# Side chains at the interface of a dehydratase minibinder

The target is a dehydratase from Streptomyces.

Target sequence: MTSPVLAAAQPVGESGPDARTGRWTARFSVSVAADEPVFAGHYPHLPIFPGVCVLECARSAAEAAPPPEAGPLRLAAVESGRFLAAVRPGEVLDIEVTWIPREDGWRCNAKVATAGGPAASARFHYRQGADT

Starting binder: SDPFSSLFQILLKLVDGFEVKSEDTNGVKKIKETKDDGEITREYLVEADGHRFFIRISQKDGTTTLKARELD

The two are predicted to dock like this:
């Protein structure tokens, strides 16, 4: 288990069903500190928080707030990961995850934004089953 | 162990432009590249820590899109 991201996703409010759709949702905040290790190796004079690190933040948020009825889940695919804008040191990520039941598991949609607007989005497919 | 955690360093190279010596090295094999109407799409087969993955990375209009699926 190796995560290159030191920042922890902090829950914002409680997870629960969305008032409009009934789908299980949660929100998180992640502060991207200038001392994240990836910045030393990813352009010292033009630091960019890598898109894969943003995706890892989104995955961490998803796995912190699964639907209570889901039981054990295992990530089987990133069905879509879109990287829309660069994230720089000092920015705060706003992450919203929404869970949708599927025939063989669950889809989790994650939207990631900063003060500058949308930064990334992801669609994860989780299958039922414990991680190994 | 989580199969996708094994991919992380490879994905940093493929998506975020970290140094890569070769797409055919360290379990990474590029299997397709297309360039059509401003869109570049690359597809890879990746083996990492005993797991196999299909990876597709597309880039158009400043937006990068990733698909990653474990194969079995």
């Amino acid at each position: 288990m190796t995560s290159p991201v030191l920042a922890a996703a902090q829950p914002v409010g409680e997870s629960g069903p969305d008032a409009r759709t009934g789908r299980w949702t949660a929100r998180f905040s992640v502060s991207v500190a200038a001392d994240e290790p990836v910045f030393a190796g990813h352009y010292p004079h033009l630091p960019i928080f890598p898109g894969v690190c943003v995706l890892e933040c989104a995955r961490s948020a998803a796995e912190a707030a699964p639907p209570p009825e889901a039981g054990p889940l295992r990530l089987a695919a990133v069905e879509s990961g879109r990287f829309l804008a660069a994230v720089r040191p000092g920015e705060v990520l706003d992450i919203e995850v929404t869970w949708i039941p599927r025939e063989d598991g669950w889809r989790c949609n994650a939207k990631v934004a900063t003060a500058g607007g949308p930064a990334a989005s992801a669609r994860f497919h989780y299958r039922q089953g414990a991680d190994t | 162990s989580d199969p996708f955690s094994s991919l992380f360093q490879i994905l940093l190279k493929l998506v975020d432009g970290f140094e890569v010596k070769s797409e055919d090295t360290n379990g990474v094999k590029k299997i397709k590249e297309t360039k059509d109407d401003g869109e570049i799409t690359r597809e890879y087969l990746v083996e990492a820590d005993g797991h196999r993955f299909f990876i597709r990375i597309s880039q158009k209009d400043g937006t990068t899109t990733l698909k990653a699926r474990e194969l079995d």

All structures here are computed, so every effect on binding is a prediction rather than a measurement.

## The first helix

The first variant changes S to N at position 5 of the binder, and predicted affinity shows no real departure from the starting design. Serine only grazes target T2 and R59, and asparagine likewise grazes M1 and R59. The starting sequence remains the working design.

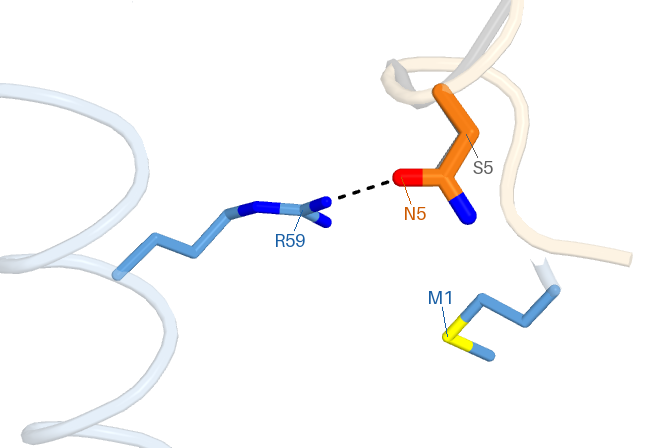
S to N at position 5 near target M1 and R59, with the old side chain gray, the new one orange and target residues blue. These views use one predicted model apiece and draw its polar contacts as dashes; the text goes by what most predictions agree on, which may be fewer bonds.

With L to M at position 12, the modelled hold on the target is neither firmer nor looser. Both side chains rest against target P50, and methionine also reaches V52. One hydrophobic residue apparently serves as well as the other, and leucine stays.

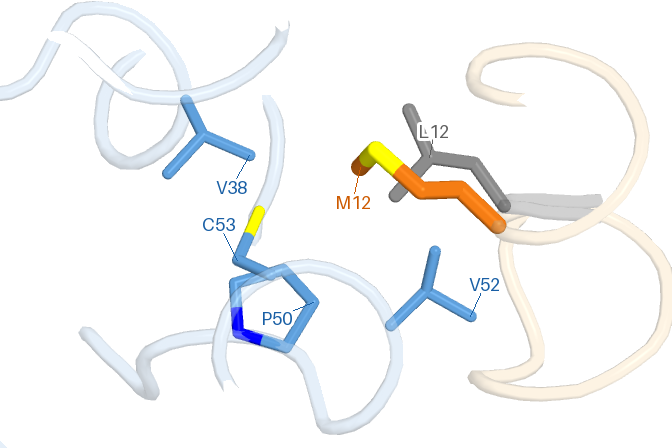
L to M at position 12, with target V38, P50, V52 and C53.

After L to A at position 12, predicted binding is on par with the working design. Alanine gives up packing against target P50 but makes a backbone hydrogen bond to H42, while binder S5 gains hydrogen bonds to target E56 and R59. These gains may offset the lost packing. Leucine is again retained.

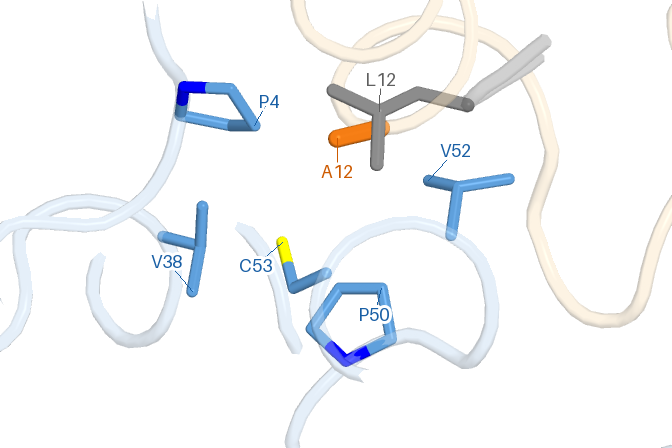
L to A at position 12, with target P4, V38, P50, V52 and C53.

Modelled in complex, the variant combining F to L at position 8 with L to Y at position 12 seems a weaker binder. Binder L8 keeps target V52 and meets E56 but loses P4 and C53, while binder Y12 touches target H42 as well as P50. Either the smaller leucine or the bulkier tyrosine could be responsible, and neither is kept.

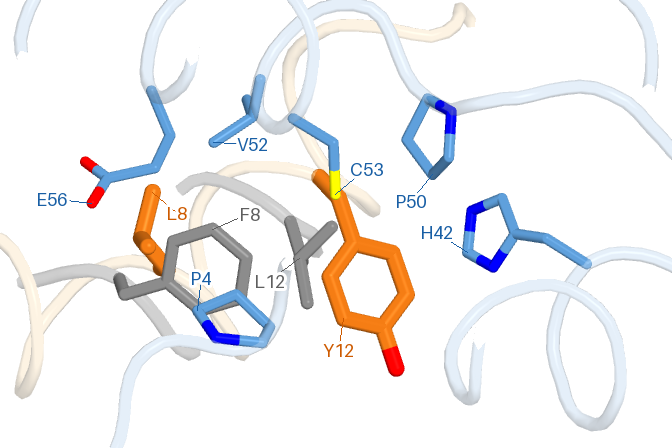
F to L at position 8 and L to Y at position 12, with target P4, H42, P50, V52, C53 and E56.

## The pairing strand and the loop

The computed outcome of R to Y at position 69 is no real change in binding. This position lies in the binder's fourth strand, which pairs with a target strand through backbone hydrogen bonds. Tyrosine keeps arginine's contact with target A77 and adds E79, apparently to little benefit, so arginine stays.

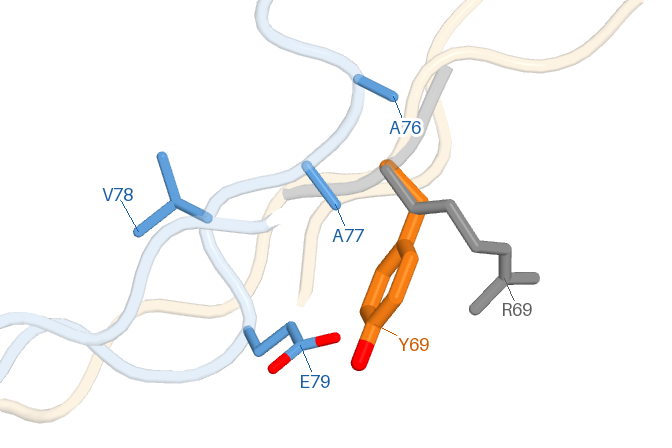
R to Y at position 69, with target A76, A77, V78 and E79.

With V to Y at position 15 and K to Q at position 67, predicted engagement of the target intensifies. In the loop after the first helix, valine touches target V52 and F83, whereas tyrosine lies against F83 alone, a plausible aromatic pairing. On the strand, glutamine hydrogen-bonds to the backbone of target E79, which lysine merely brushes. This comparison cannot divide the credit, and both substitutions enter the working design.

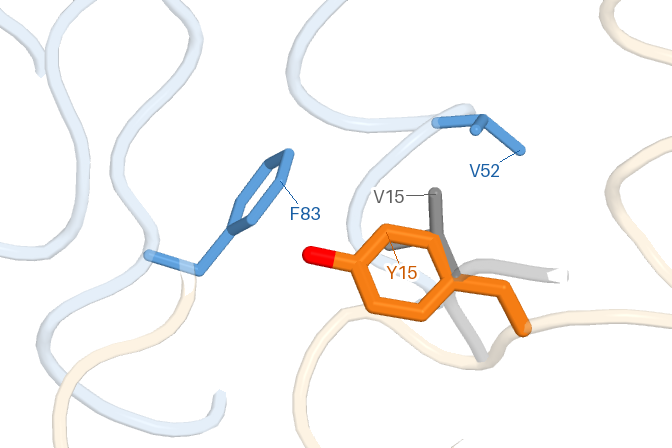
V to Y at position 15, with target V52 and F83.

For F to P at position 18 together with K to P at position 21, predicted affinity declines from the new working design. In that design's loop, F18 nestles against target F83, A85 and A86, and binder K21 lies against target Y43. Neither proline keeps a steady contact, and proline's restricted backbone may also reshape the loop. The pair is dropped.

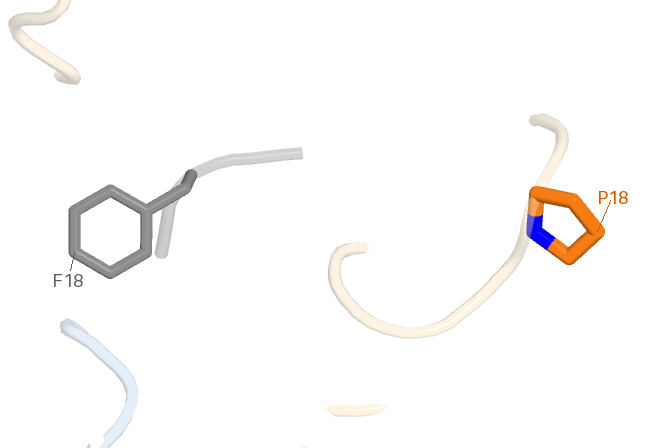
F to P at position 18, with the old binder laid onto the new pose and no target residue close enough to draw.

Judged against the working design, the variant with F to I at position 18 has a looser predicted hold. Isoleucine is hydrophobic, yet it keeps none of the ring's contacts with target F83, A85 and A86. As proline also loses them, this patch seems to favor a large, flat side chain. Binder F18 stays.

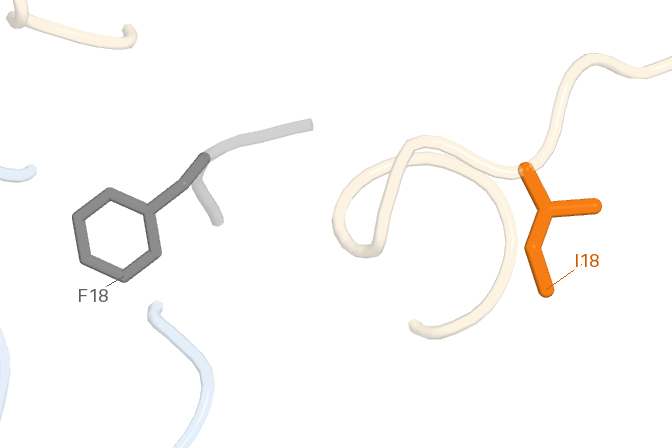
F to I at position 18, with the old binder overlaid on the new pose and no target residue near enough to show.

After L to K at position 12 and D to A at position 16, predicted binding is far worse than that of the working design. There, L12 sits among target P4, V38, H42, P50 and V52; lysine brings a charge to this largely nonpolar patch and touches only V38 and C53. Binder D16, in the loop, hydrogen-bonds to target Y43, rests against I48 and pairs its backbone with G51, whereas alanine just contacts H42. Both the misplaced charge and the lost hydrogen bonds may contribute, and neither substitution is kept.

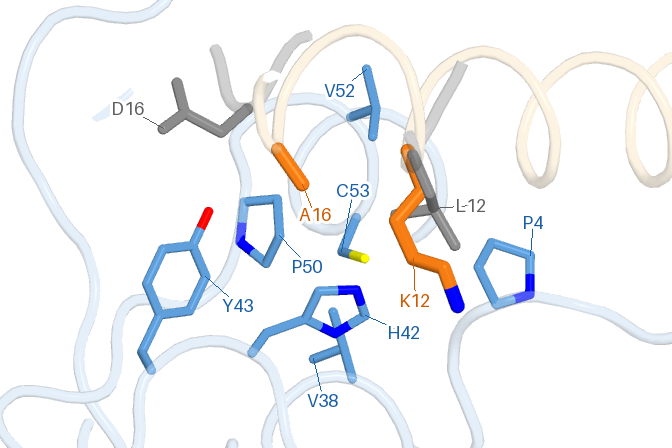
L to K at position 12 and D to A at position 16, with target residues including V38, H42, Y43 and C53.

The modelled variant with T to Y at position 63 and Q to L at position 67 appears to bind more weakly. On the strand, tyrosine settles against target L84, but leucine lacks the amide needed to retain glutamine's hydrogen bond to the target E79 backbone. That loss is a plausible cause, though the pairing prevents a firm assignment. Both substitutions are set aside.

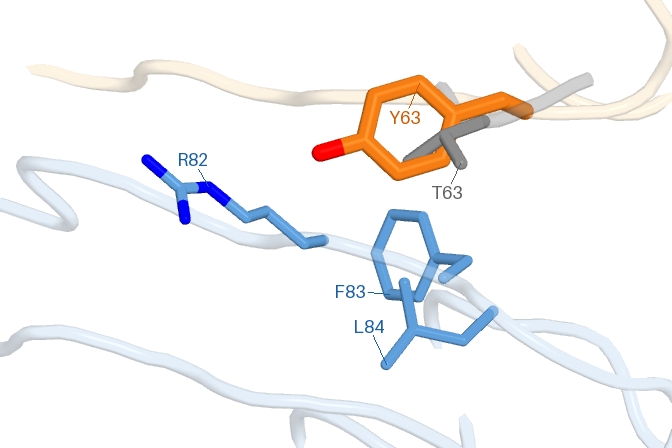
T to Y at position 63, with target R82, F83 and L84.

## The two ends of the helix

The predicted outcome of F to W at position 4 is a gain in binding. Near the start of the helix, tryptophan preserves phenylalanine's packing against target L75, A76, A77 and V78, reaches R59, and hydrogen-bonds to the L75 backbone. Its larger ring system and its NH donor, which phenylalanine lacks, probably explain the gain. W4 joins the working design.

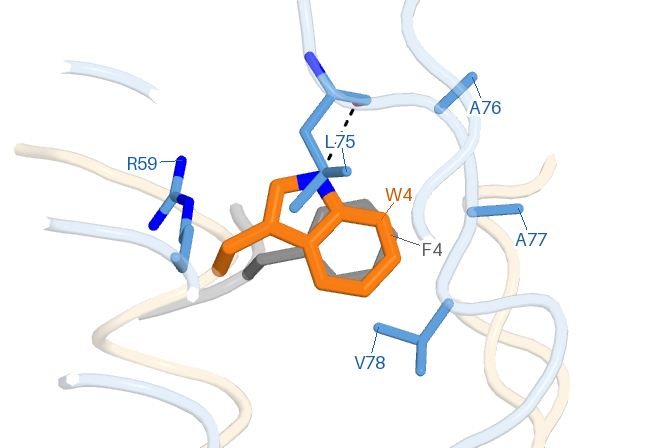
F to W at position 4, with target R59, L75, A76, A77 and V78.

With Y to V at position 15, which restores the original residue, computed engagement wanes. Tyrosine's contact with target F83 disappears, valine finds no lasting partner, and binder L12 loses target V38 and H42. Because binder Q67 is unchanged, this variant supports a contribution from Y15 itself, which is retained.

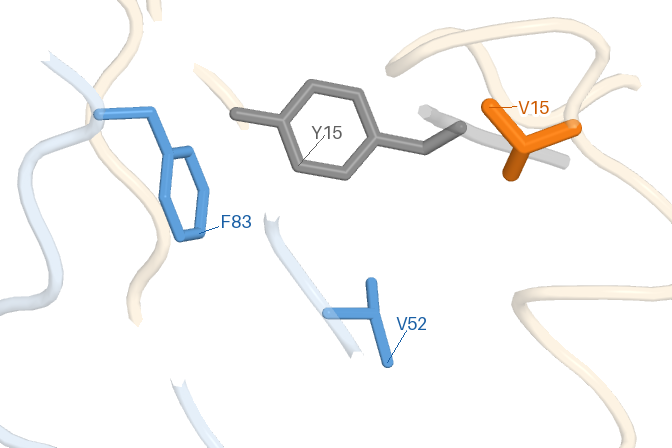
Y to V at position 15, with target V52 and F83.

## Polar side chains of the strand and loop

For T to V at position 65, predicted affinity stays level with the working design. These similarly shaped strand residues both lie against target S80 and R82, suggesting that the hydroxyl matters little. Threonine remains.

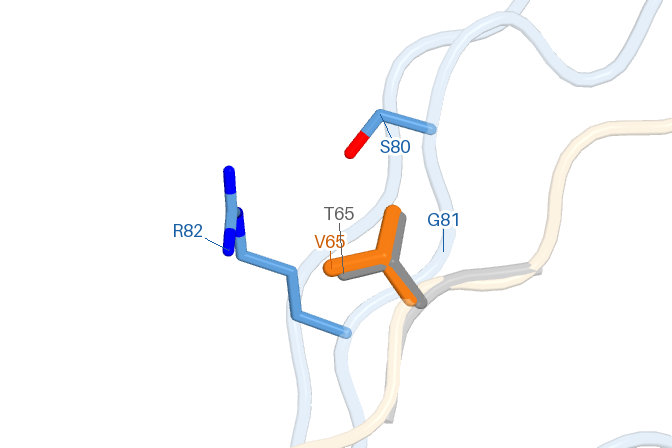
T to V at position 65, with target S80, G81 and R82.

The variant with D to L at position 16 has a looser modelled hold than the working design. Leucine touches target Y43 and P50 but loses the hydrogen bonds to Y43 and G51, as alanine does. Hydrophobic contact seems a poor replacement for these polar links, so aspartate stays.

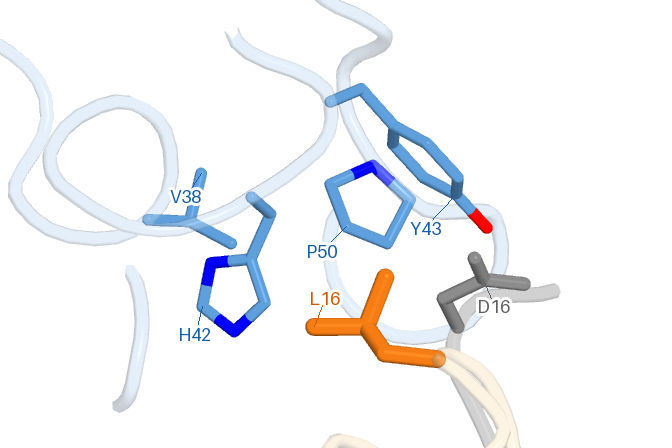
D to L at position 16, with the old binder laid onto the new pose beside target V38, H42, Y43 and P50.

After T to I at position 63, expected binding is comparable to that of the working design. Threonine skims target F83 and L84, while isoleucine makes fuller contact with L84. The added packing brings no evident advantage, and threonine is kept.

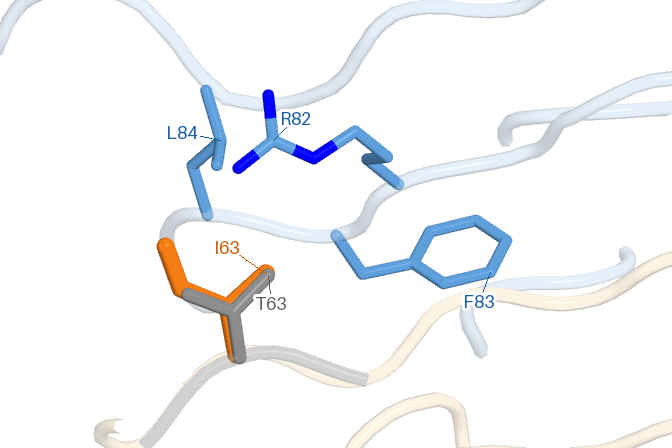
T to I at position 63, with target R82, F83 and L84.

Modelled with the target, the variant with K to R at position 21 seems no different as a binder. Both long, positively charged side chains lean on target Y43 from the loop, so the exchange appears conservative. Lysine stays.

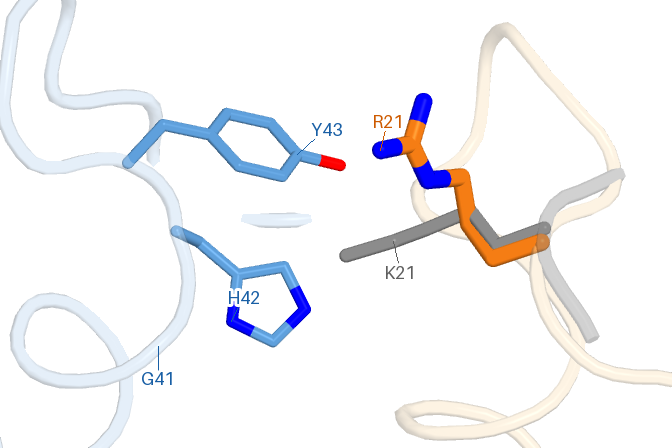
K to R at position 21, with target G41, H42 and Y43.

## The whole interface

The best design carries F to W at position 4, V to Y at position 15 and K to Q at position 67. It is predicted to bind far better than the starting design, and its interface is modelled with confidence.

Final binder: SDPWSSLFQILLKLYDGFEVKSEDTNGVKKIKETKDDGEITREYLVEADGHRFFIRISQKDGTTTLQARELD

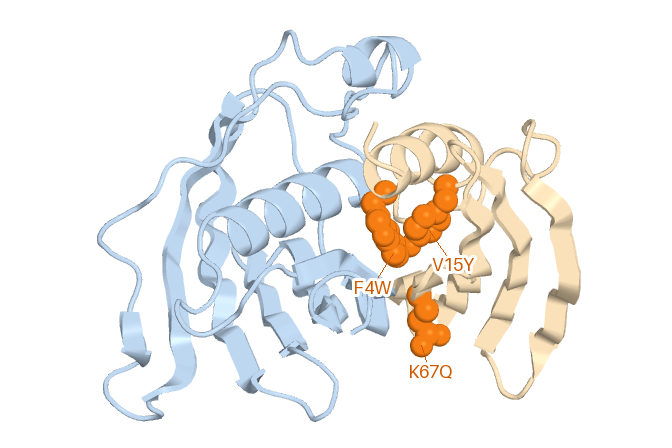
The final complex, with the target pale blue, the binder pale orange and side chains that differ from the start as orange spheres.

On the binder's helix, the predictions favor tryptophan at position 4, covering target L75 to V78 and donating a hydrogen bond. Binder F8, L11 and L12 supply nonpolar packing around target V52. Position 12 tolerates methionine or alanine, at least in the starting design.

In the loop, they favor aromatic rings at positions 15 and 18 against target F83, aspartate at 16 for its hydrogen bonds, and lysine or arginine at 21. Along the strand, binder positions 64, 66, 68 and 70 pair with the target backbone, and glutamine at 67 adds a hydrogen bond whose separate value is untested. Positions 63, 65 and 69 allow some variation, while acidic binder residues D2 and E70 form salt bridges with target R59 and R74, respectively.

The predictions argue against aliphatic replacements at positions 15, 16 and 18. Less certainly, because the evidence comes from paired substitutions, they discourage prolines in the loop, a smaller residue at 8, a charge at 12 and loss of the amide at 67.